Designing an antibody Fv against the cell division protein ZapA

The target, ZapA from Lactobacillales: MSEGKRRYKATIDGETYTIIGQKPQEHMRVVAETVDDQLNQLKEMTKGLDKEKRAILLAINAVSDQLAMRKELNEIKEKYKQLEENQEN

The starting Fv: VH: QVQLQQSGAELVRPGTSVKMSCKAAGYKFATSNMGWIKQRPGHGLEWIGDIFPGLGITNYNEKFKVKATLTADTSSVTAYMQLSSLTSEDSAIYYCTRNLLRLLDYWGQGTLVTVSA VL: DIVMTQSPSSLAMSVGQKVTLSCKSSQSLAGLVGGGSKLAWYQQKPGQSPKMLVYFASLRYSGVPDRFIGSGSGTDFTLTISSVQAEDLADYFCQQGSGRRATFGAGTKLELK

This is the structural model for those sequences.
Amino acid sequence: MSEGKRRYKATIDGETYTIIGQKPQEHMRVVAETVDDQLNQLKEMTKGLDKEKRAILLAINAVSDQLAMRKELNEIKEKYKQLEENQEN
Amino acid sequence: QVQLQQSGAELVRPGTSVKMSCKAAGYKFATSNMGWIKQRPGHGLEWIGDIFPGLGITNYNEKFKVKATLTADTSSVTAYMQLSSLTSEDSAIYYCTRNLLRLLDYWGQGTLVTVSA
Amino acid sequence: DIVMTQSPSSLAMSVGQKVTLSCKSSQSLAGLVGGGSKLAWYQQKPGQSPKMLVYFASLRYSGVPDRFIGSGSGTDFTLTISSVQAEDLADYFCQQGSGRRATFGAGTKLELK
Repeated sequence: MSEGKRRYKATIDGETYTIIGQKPQEHMRVVAETVDDQLNQLKEMTKGLDKEKRAILLAINAVSDQLAMRKELNEIKEKYKQLEENQEN
Repeated sequence: QVQLQQSGAELVRPGTSVKMSCKAAGYKFATSNMGWIKQRPGHGLEWIGDIFPGLGITNYNEKFKVKATLTADTSSVTAYMQLSSLTSEDSAIYYCTRNLLRLLDYWGQGTLVTVSA
Repeated sequence: DIVMTQSPSSLAMSVGQKVTLSCKSSQSLAGLVGGGSKLAWYQQKPGQSPKMLVYFASLRYSGVPDRFIGSGSGTDFTLTISSVQAEDLADYFCQQGSGRRATFGAGTKLELK
């Protein structure tokens, strides 16, 4: 049985994809629309980037943002841990 | 085409709040981050923060985290910034921007805020 | 946060001169070989909002004249105006998007000599 597996059909940069995974439909809709929107905006900004380079630039930016968010989250977790320790003592 | 139409100039007193708007058109508002920029003579350009309108997720410059509140209404295609506890340091031109991969490819015309004692 | 340092703070020029504006970042901006660093250049004329000229260090924004040439990588970036026109008199700002928080250089004012 395919319990927990979900299919989401998306159009990204003019191509149709079927995405299979465990995430909710609304989450996948936002992800796919955001990717499509950013690729189309990159295409509008310049005619000098081909489809592959636009996709690679998007991936680099997404990973860079993820790492920055992880660093900030860790800093917040550490501050929270320190606050809890102070109150317990 | 892409349009970012900001609300008009504000003349306000210290200690009060002001809320300005940025109405977007010509692109997918809900899935594009919208940034906010402060400009004062002699202080250059300062990034205040941004918002992802579809999810209401905000990211603030620490300097402005208490000063500014960013919201968005996808049904009216409008983003808002509220500035609280106004002082003369808050007198500036404020721009909304469309954020593309953390670069600011379109800017509104600006909202002048003057805080006068 | 990544600190952006622009030089010079102001520059006087005559129409037709080649002008080079400098922007240096406090940390290396990630990018692909031959460009792709998350660095933009903006032009702001008096009484107007900024307008993007260059993004990813070297790509001209749509509608920007060929005389505007962005280059550089790592920590050192330049905007060159190969033959300055009267309408190019403005403030020029660089901006990085590589960090979590966007930061700007203090700007370079380009004036008529």

The site is mostly helical. One stretch runs from V30 to M45, a loop contributes T46 and L49, and a second stretch runs from L57 to E75. Hydrophobic residues such as L42, M45, L57 and I60 mix with the amides Q38, Q41 and N61 and the acids D37 and D65. At the start, VH lies mainly along the first stretch, with CDR-H3 reaching across to the second, while VL covers the loop and much of the second.

Antibody residues are labelled VH or VL, residues without a chain label are the target's, and numbering is sequential along each chain. Every structure and effect here is computed, by comparing predicted complexes, and none is measured. Each variant is built on the best design so far and compared with it.

What the VL K38→R variant does to predicted binding, relative to the starting design, is improve it. The lysine, in CDR-L1, packs against N61 and hydrogen bonds to it. Arginine gives up that bond but keeps the packing and forms a salt bridge with D65. Its longer reach to the acid plausibly outweighs a few contacts lost elsewhere around L42 and M45. The substitution is carried forward.

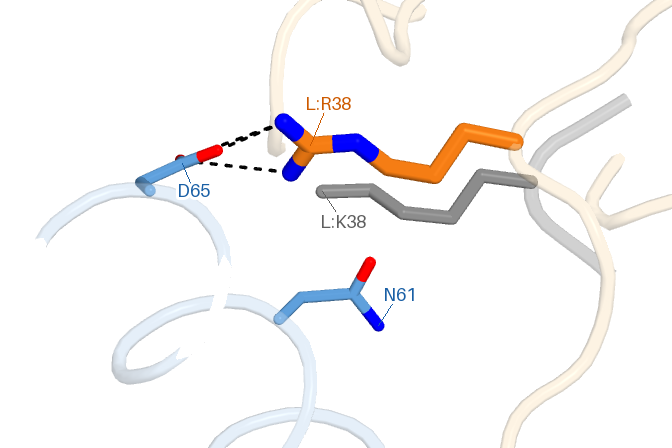
VL K38→R beside target N61 and D65, with the old side chain gray, the new one orange and target residues blue. These views use one predicted model apiece and draw its polar contacts as dashes; a bond that most other predictions lack is treated as absent in the text.

For VL Y61→H, in CDR-L2, the computed verdict is a loss. Both rings rest on M45, but with histidine, VL M52 no longer packs there and VL S62 loses its backbone hydrogen bond to M45. The smaller, more polar ring may be a poorer anchor for this cluster. Tyrosine stays.

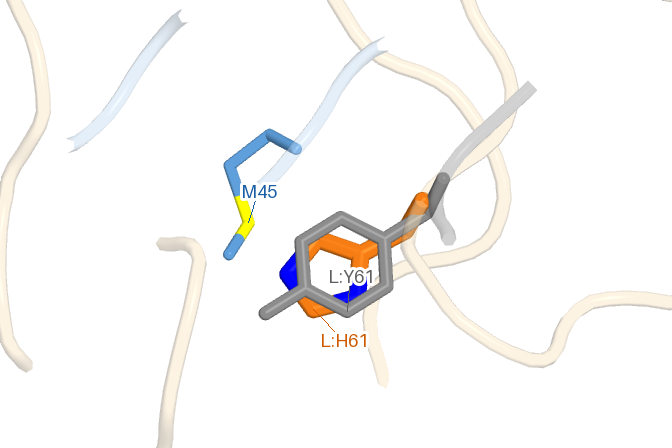
VL Y61→H beside target M45.

VL G35→A is predicted to be a wash. This CDR-L1 glycine only grazes L57, and alanine makes no lasting contact, so the added methyl group has little to act on. It is not kept.

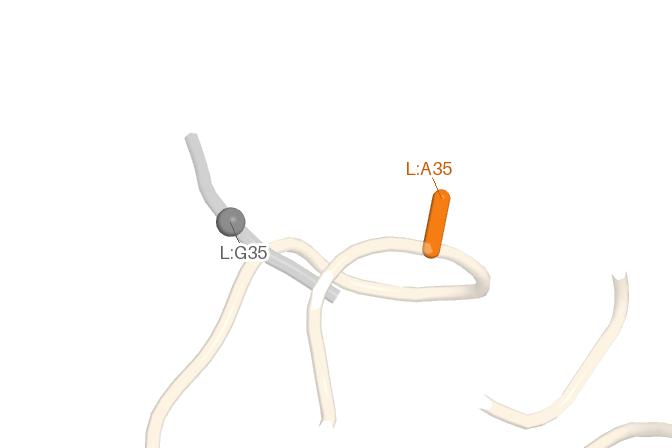
VL G35→A, with the old binder laid onto the new pose and no target residue near enough to draw.

The VL R38→S variant reduces predicted binding. Serine is too short to keep either the packing on N61 or the salt bridge with D65. VH R102 picks up a bridge to D65 and CDR-H3 trades some hydrophobic contacts, but this evidently does not make up the difference. Arginine stays.

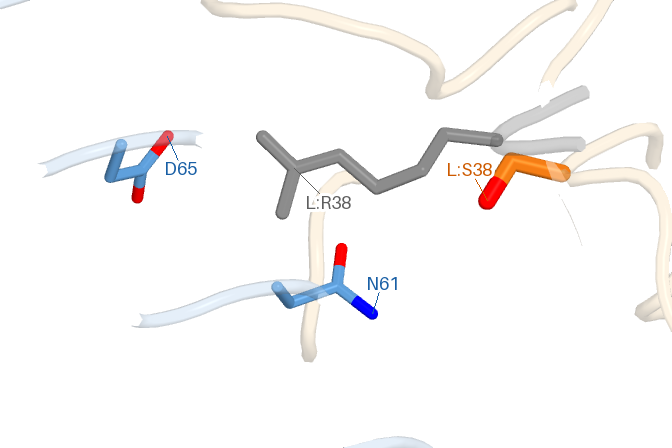
VL R38→S beside target N61 and D65.

On VH L101→F, in CDR-H3, the modelled verdict is a gain. Leucine and phenylalanine both pack against L58 and N61, and the only other change is a lost hydrogen bond from VL Y55 to the T46 backbone. The contacts alone do not explain the result, though a broad ring may fill the space more completely. This becomes the best design so far.

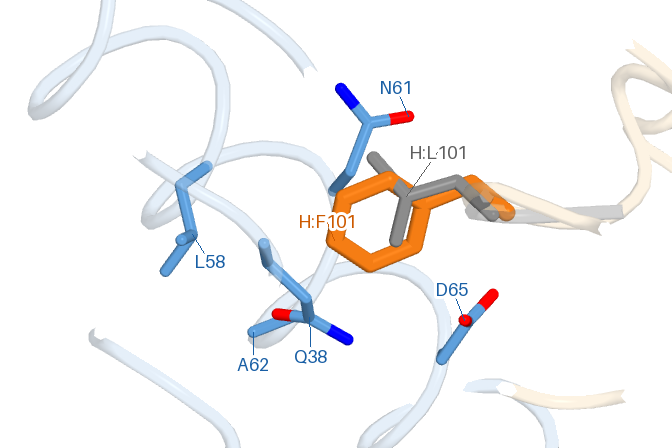
VH L101→F among target Q38, L58, N61, A62 and D65.

With VL R38→Y, the prediction is a large impairment. By now the arginine hydrogen bonds to both the side chain and backbone of N61, packs against it and pairs with D65. Tyrosine keeps the packing and side-chain bond but loses the backbone bond and the salt bridge, and VL F56 also slips off N61. Lysine, serine and tyrosine all miss D65, which suggests that the position needs charge and reach together. Arginine is retained.

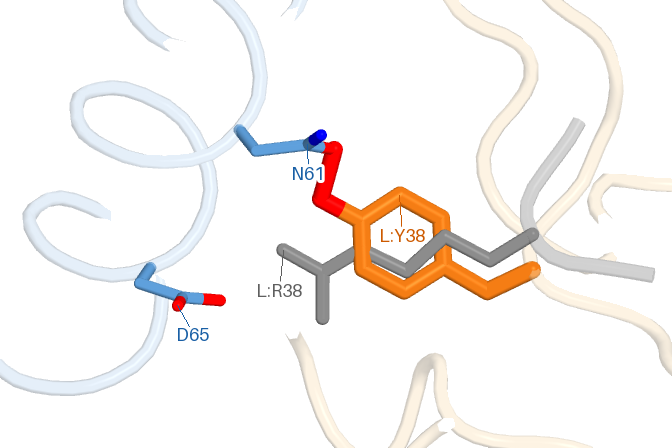
VL R38→Y beside target N61 and D65.

What VL F56→Y does to predicted binding is weaken it. The CDR-L2 ring still packs on L57 and N61, and its new hydroxyl adds a hydrogen bond to N61, while the VL R60 backbone loses its bond to T46. An extra hydrogen bond need not be a net gain: burying a hydroxyl near a leucine may cost more than the bond returns. Phenylalanine stays.

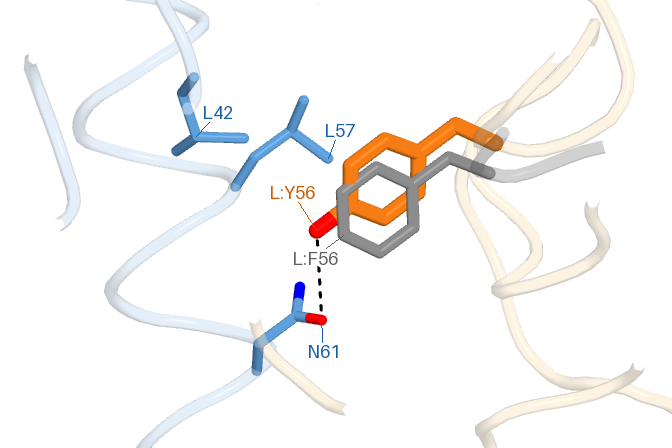
VL F56→Y beside target L42, L57 and N61.

For VL L32→I, in CDR-L1, the computed verdict is neutral. Either isomer packs against I60, so the branching of the side chain seems unimportant. A hydrogen bond appears elsewhere, between VH T31 and D37, without changing the outcome. Leucine is kept.

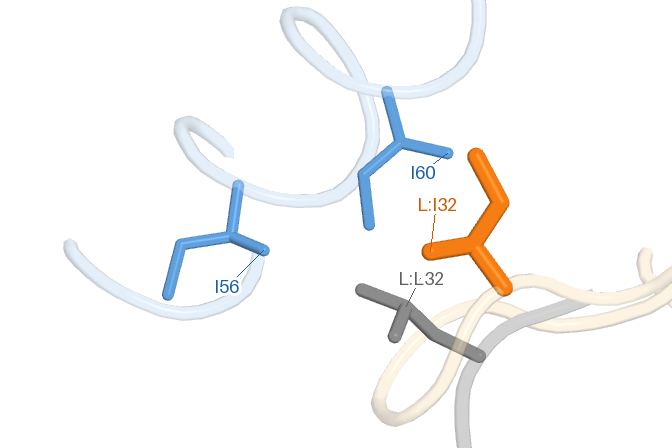
VL L32→I beside target I56 and I60.

VH F52→H/F101→Y is a probable impairment in the prediction. In CDR-H2, histidine loses the contact that phenylalanine makes with V30. In CDR-H3, tyrosine keeps N61 but leaves L58, packing against Q38 and hydrogen bonding to it. Both substitutions make a ring more polar and both give up a hydrophobic partner, so either could be responsible. Neither is adopted.

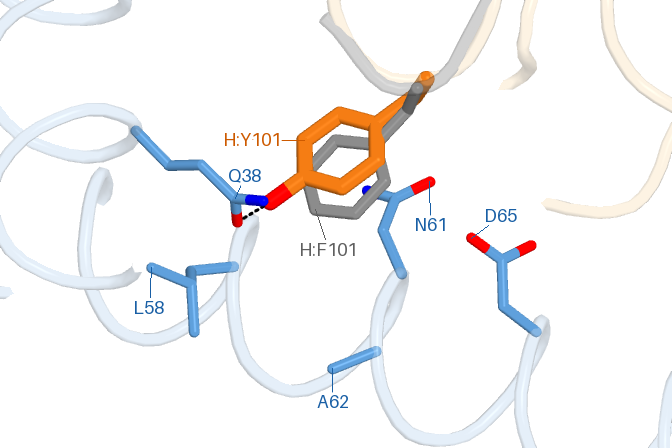
VH F101→Y among target Q38, L58, N61, A62 and D65.

The VH T31→V/D105→T variant improves predicted binding. In CDR-H1, valine keeps threonine's packing on E33 and T34 and extends it to D37. In CDR-H3, threonine keeps aspartate's hydrogen bond to Q41 and its contact with M45, and now packs on Q41 too. VH R98 and VH R102 gain salt bridges with D37 and D65, and VH F101 reaches Q38, although VL loses some packing on M45 and T46. Closer packing and one less negative charge facing an acidic target could both help, but the credit cannot be divided. Both substitutions are carried forward.

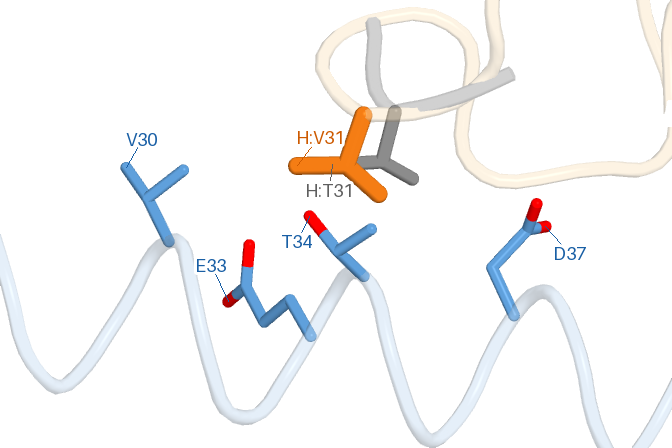
VH T31→V beside target V30, E33, T34 and D37.

On VL G36→I, the modelled verdict is neutral. Glycine has no steady contact, whereas isoleucine packs against L57 and I60. However, VL L32 moves from I60 to L67, and the VH R102 bridge to D65 disappears. The new side chain seems partly to take over a neighbor's job. It is not kept.

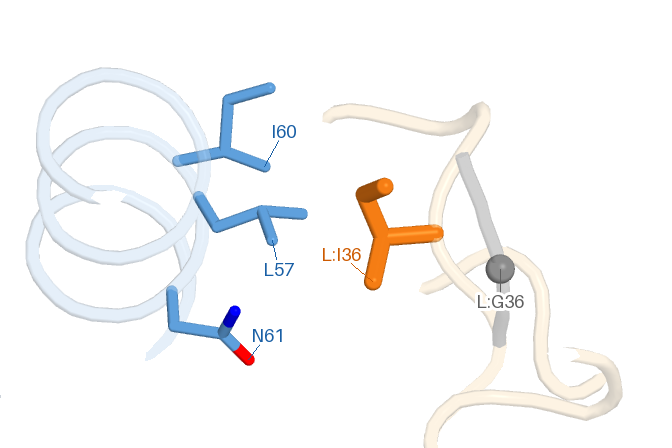
VL G36→I beside target L57, I60 and N61.

VH L100→T/VL S62→L is predicted to impair binding. The CDR-H3 leucine packs on Q38 and L42, while the shorter threonine reaches only Q41. The CDR-L2 serine packs on M45 and shares a backbone hydrogen bond with it; its replacement loses both and touches K47. New hydrogen bonds from VH to Q41 do not rescue the pair. Either loss could explain the result, and both original residues stay.

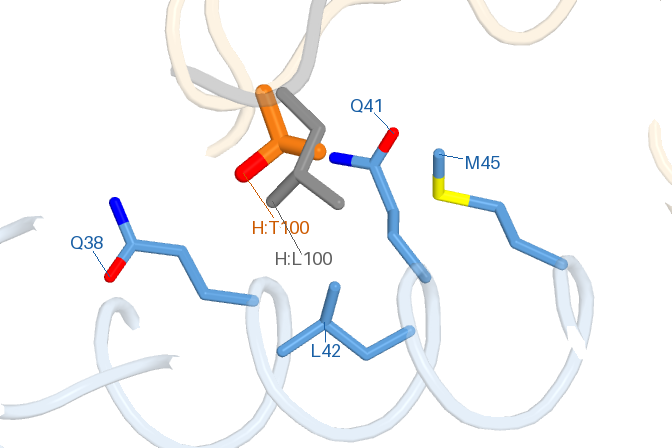
VH L100→T among target Q38, Q41, L42 and M45.

What VL G31→I does to predicted binding is essentially nothing. Isoleucine gives this CDR-L1 position a contact with I60 that glycine lacks, while the VH R102 bridge to D65 drops out. Once again, more hydrophobic bulk near I60 brings no net benefit, and glycine stays.

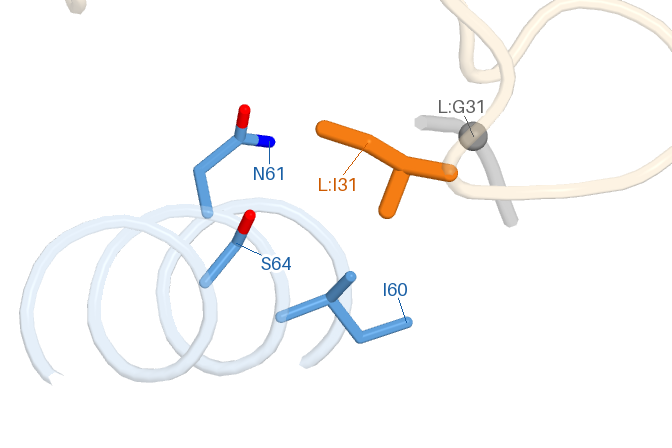
VL G31→I beside target I60, N61 and S64.

For VL L32→G, the computed verdict is neutral. Removing the side chain reduces the packing on I60 to a faint touch, and the VH R102 salt bridge is again absent. The leucine's contact therefore appears to contribute little. The best design so far is unchanged.

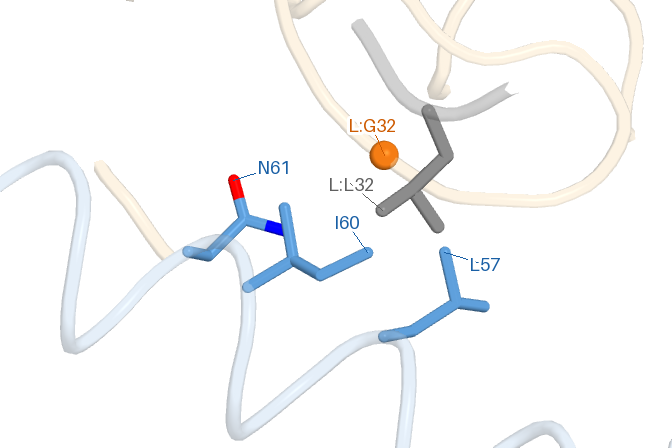
VL L32→G beside target L57, I60 and N61.

VH N99→R/T105→V, both in CDR-H3, gives a predicted impairment. At VH position 99, asparagine and arginine alike only brush Q41. At VH position 105, valine has threonine's shape without its hydroxyl: it holds M45 but loses the hydrogen bond and packing with Q41. Several other contacts go too, including the packing of VL R38 on N61. The missing hydroxyl is a plausible cause, though the bulky new arginine cannot be excluded. Neither substitution is kept.

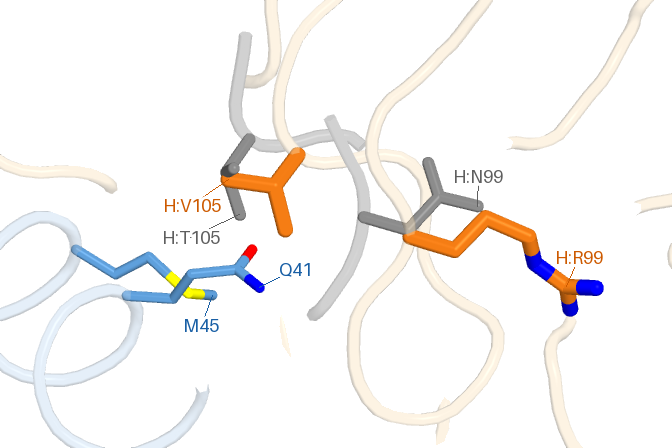
VH N99→R/T105→V beside target Q41 and M45.

The VL Y55→I variant leaves predicted binding about where it is. This framework tyrosine packs on M45 and hydrogen bonds to T46, and isoleucine keeps only the packing. VL L59 moves onto M45 and L49, perhaps compensating, while several VH contacts shift. The bond to T46 seems dispensable, but with nothing gained, tyrosine stays.

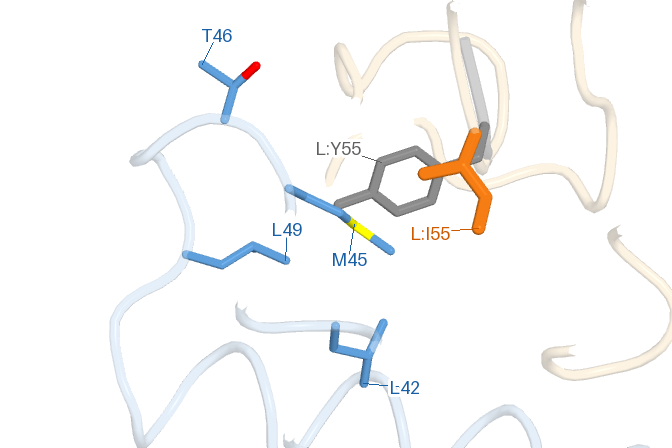
VL Y55→I beside target L42, M45, T46 and L49.

On VL L32→A, the modelled verdict is neutral. Alanine loses the contact with I60, and the VH R102 bridge to D65 is missing once more. Leucine, isoleucine, glycine and alanine all perform similarly here, so the position appears tolerant. Leucine remains.

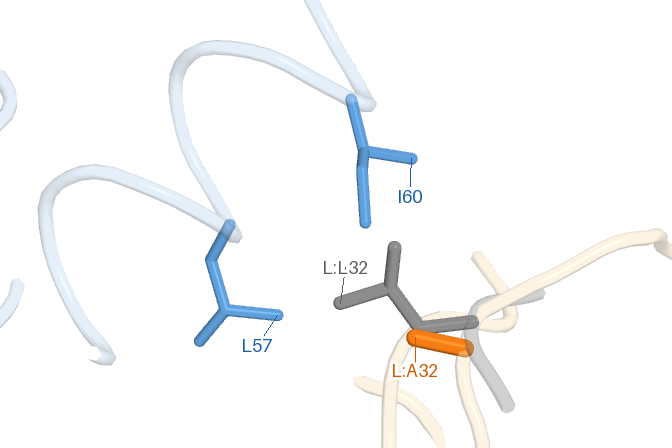
VL L32→A beside target L57 and I60.

The best design overall carries VL K38→R and VH T31→V/L101→F/D105→T. It is predicted to bind far better than the starting Fv, and its interface is modelled with confidence.

The final Fv: VH: QVQLQQSGAELVRPGTSVKMSCKAAGYKFAVSNMGWIKQRPGHGLEWIGDIFPGLGITNYNEKFKVKATLTADTSSVTAYMQLSSLTSEDSAIYYCTRNLFRLLTYWGQGTLVTVSA VL: DIVMTQSPSSLAMSVGQKVTLSCKSSQSLAGLVGGGSRLAWYQQKPGQSPKMLVYFASLRYSGVPDRFIGSGSGTDFTLTISSVQAEDLADYFCQQGSGRRATFGAGTKLELK

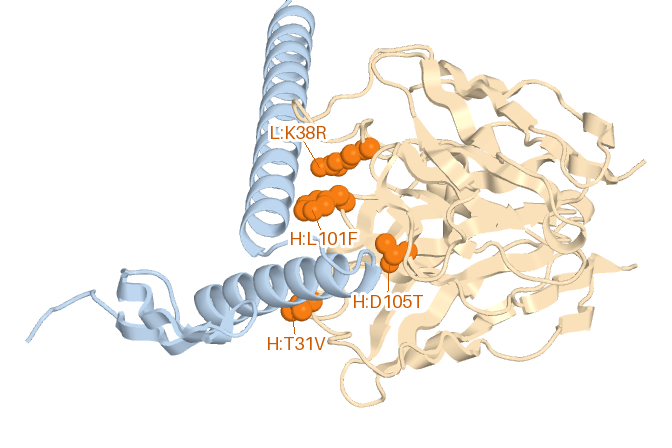
The final complex, with the target pale blue, the binder pale orange and the side chains that differ from the start as orange spheres.

The predictions favor, most clearly, an arginine at VL position 38 that hydrogen bonds to N61 and reaches D65. Around it they favor nonpolar rings: VH F101 against Q38, L58 and N61, and VL F56 against L57 and N61. At M45 they prefer VL Y61 to histidine, while isoleucine serves as well as tyrosine at VL position 55.

Along the first helical stretch, the favored arrangement has VH V31 packing on E33, T34 and D37, and a small, uncharged hydrogen bonder, VH T105, at Q41. It also retains VH F52 on V30, VH L100 on L42 and VL S62 against the M45 backbone. Evidence for these five comes only from paired substitutions. Salt bridges from VH K28 to D36, VH R98 to D37 and VL R100 to E75 suit the acidic surface, but are not tested directly.

The changes to avoid, according to the predictions, are replacing VL R38 with an uncharged residue and making the contacting rings more polar, even when that adds a hydrogen bond. Adding or removing bulk in CDR-L1 near I60 makes little computed difference, and the VH R102 bridge to D65 often disappears without a net penalty. What this target appears to want is a reach to D65 from VL position 38, supported by close nonpolar packing around N61 and M45.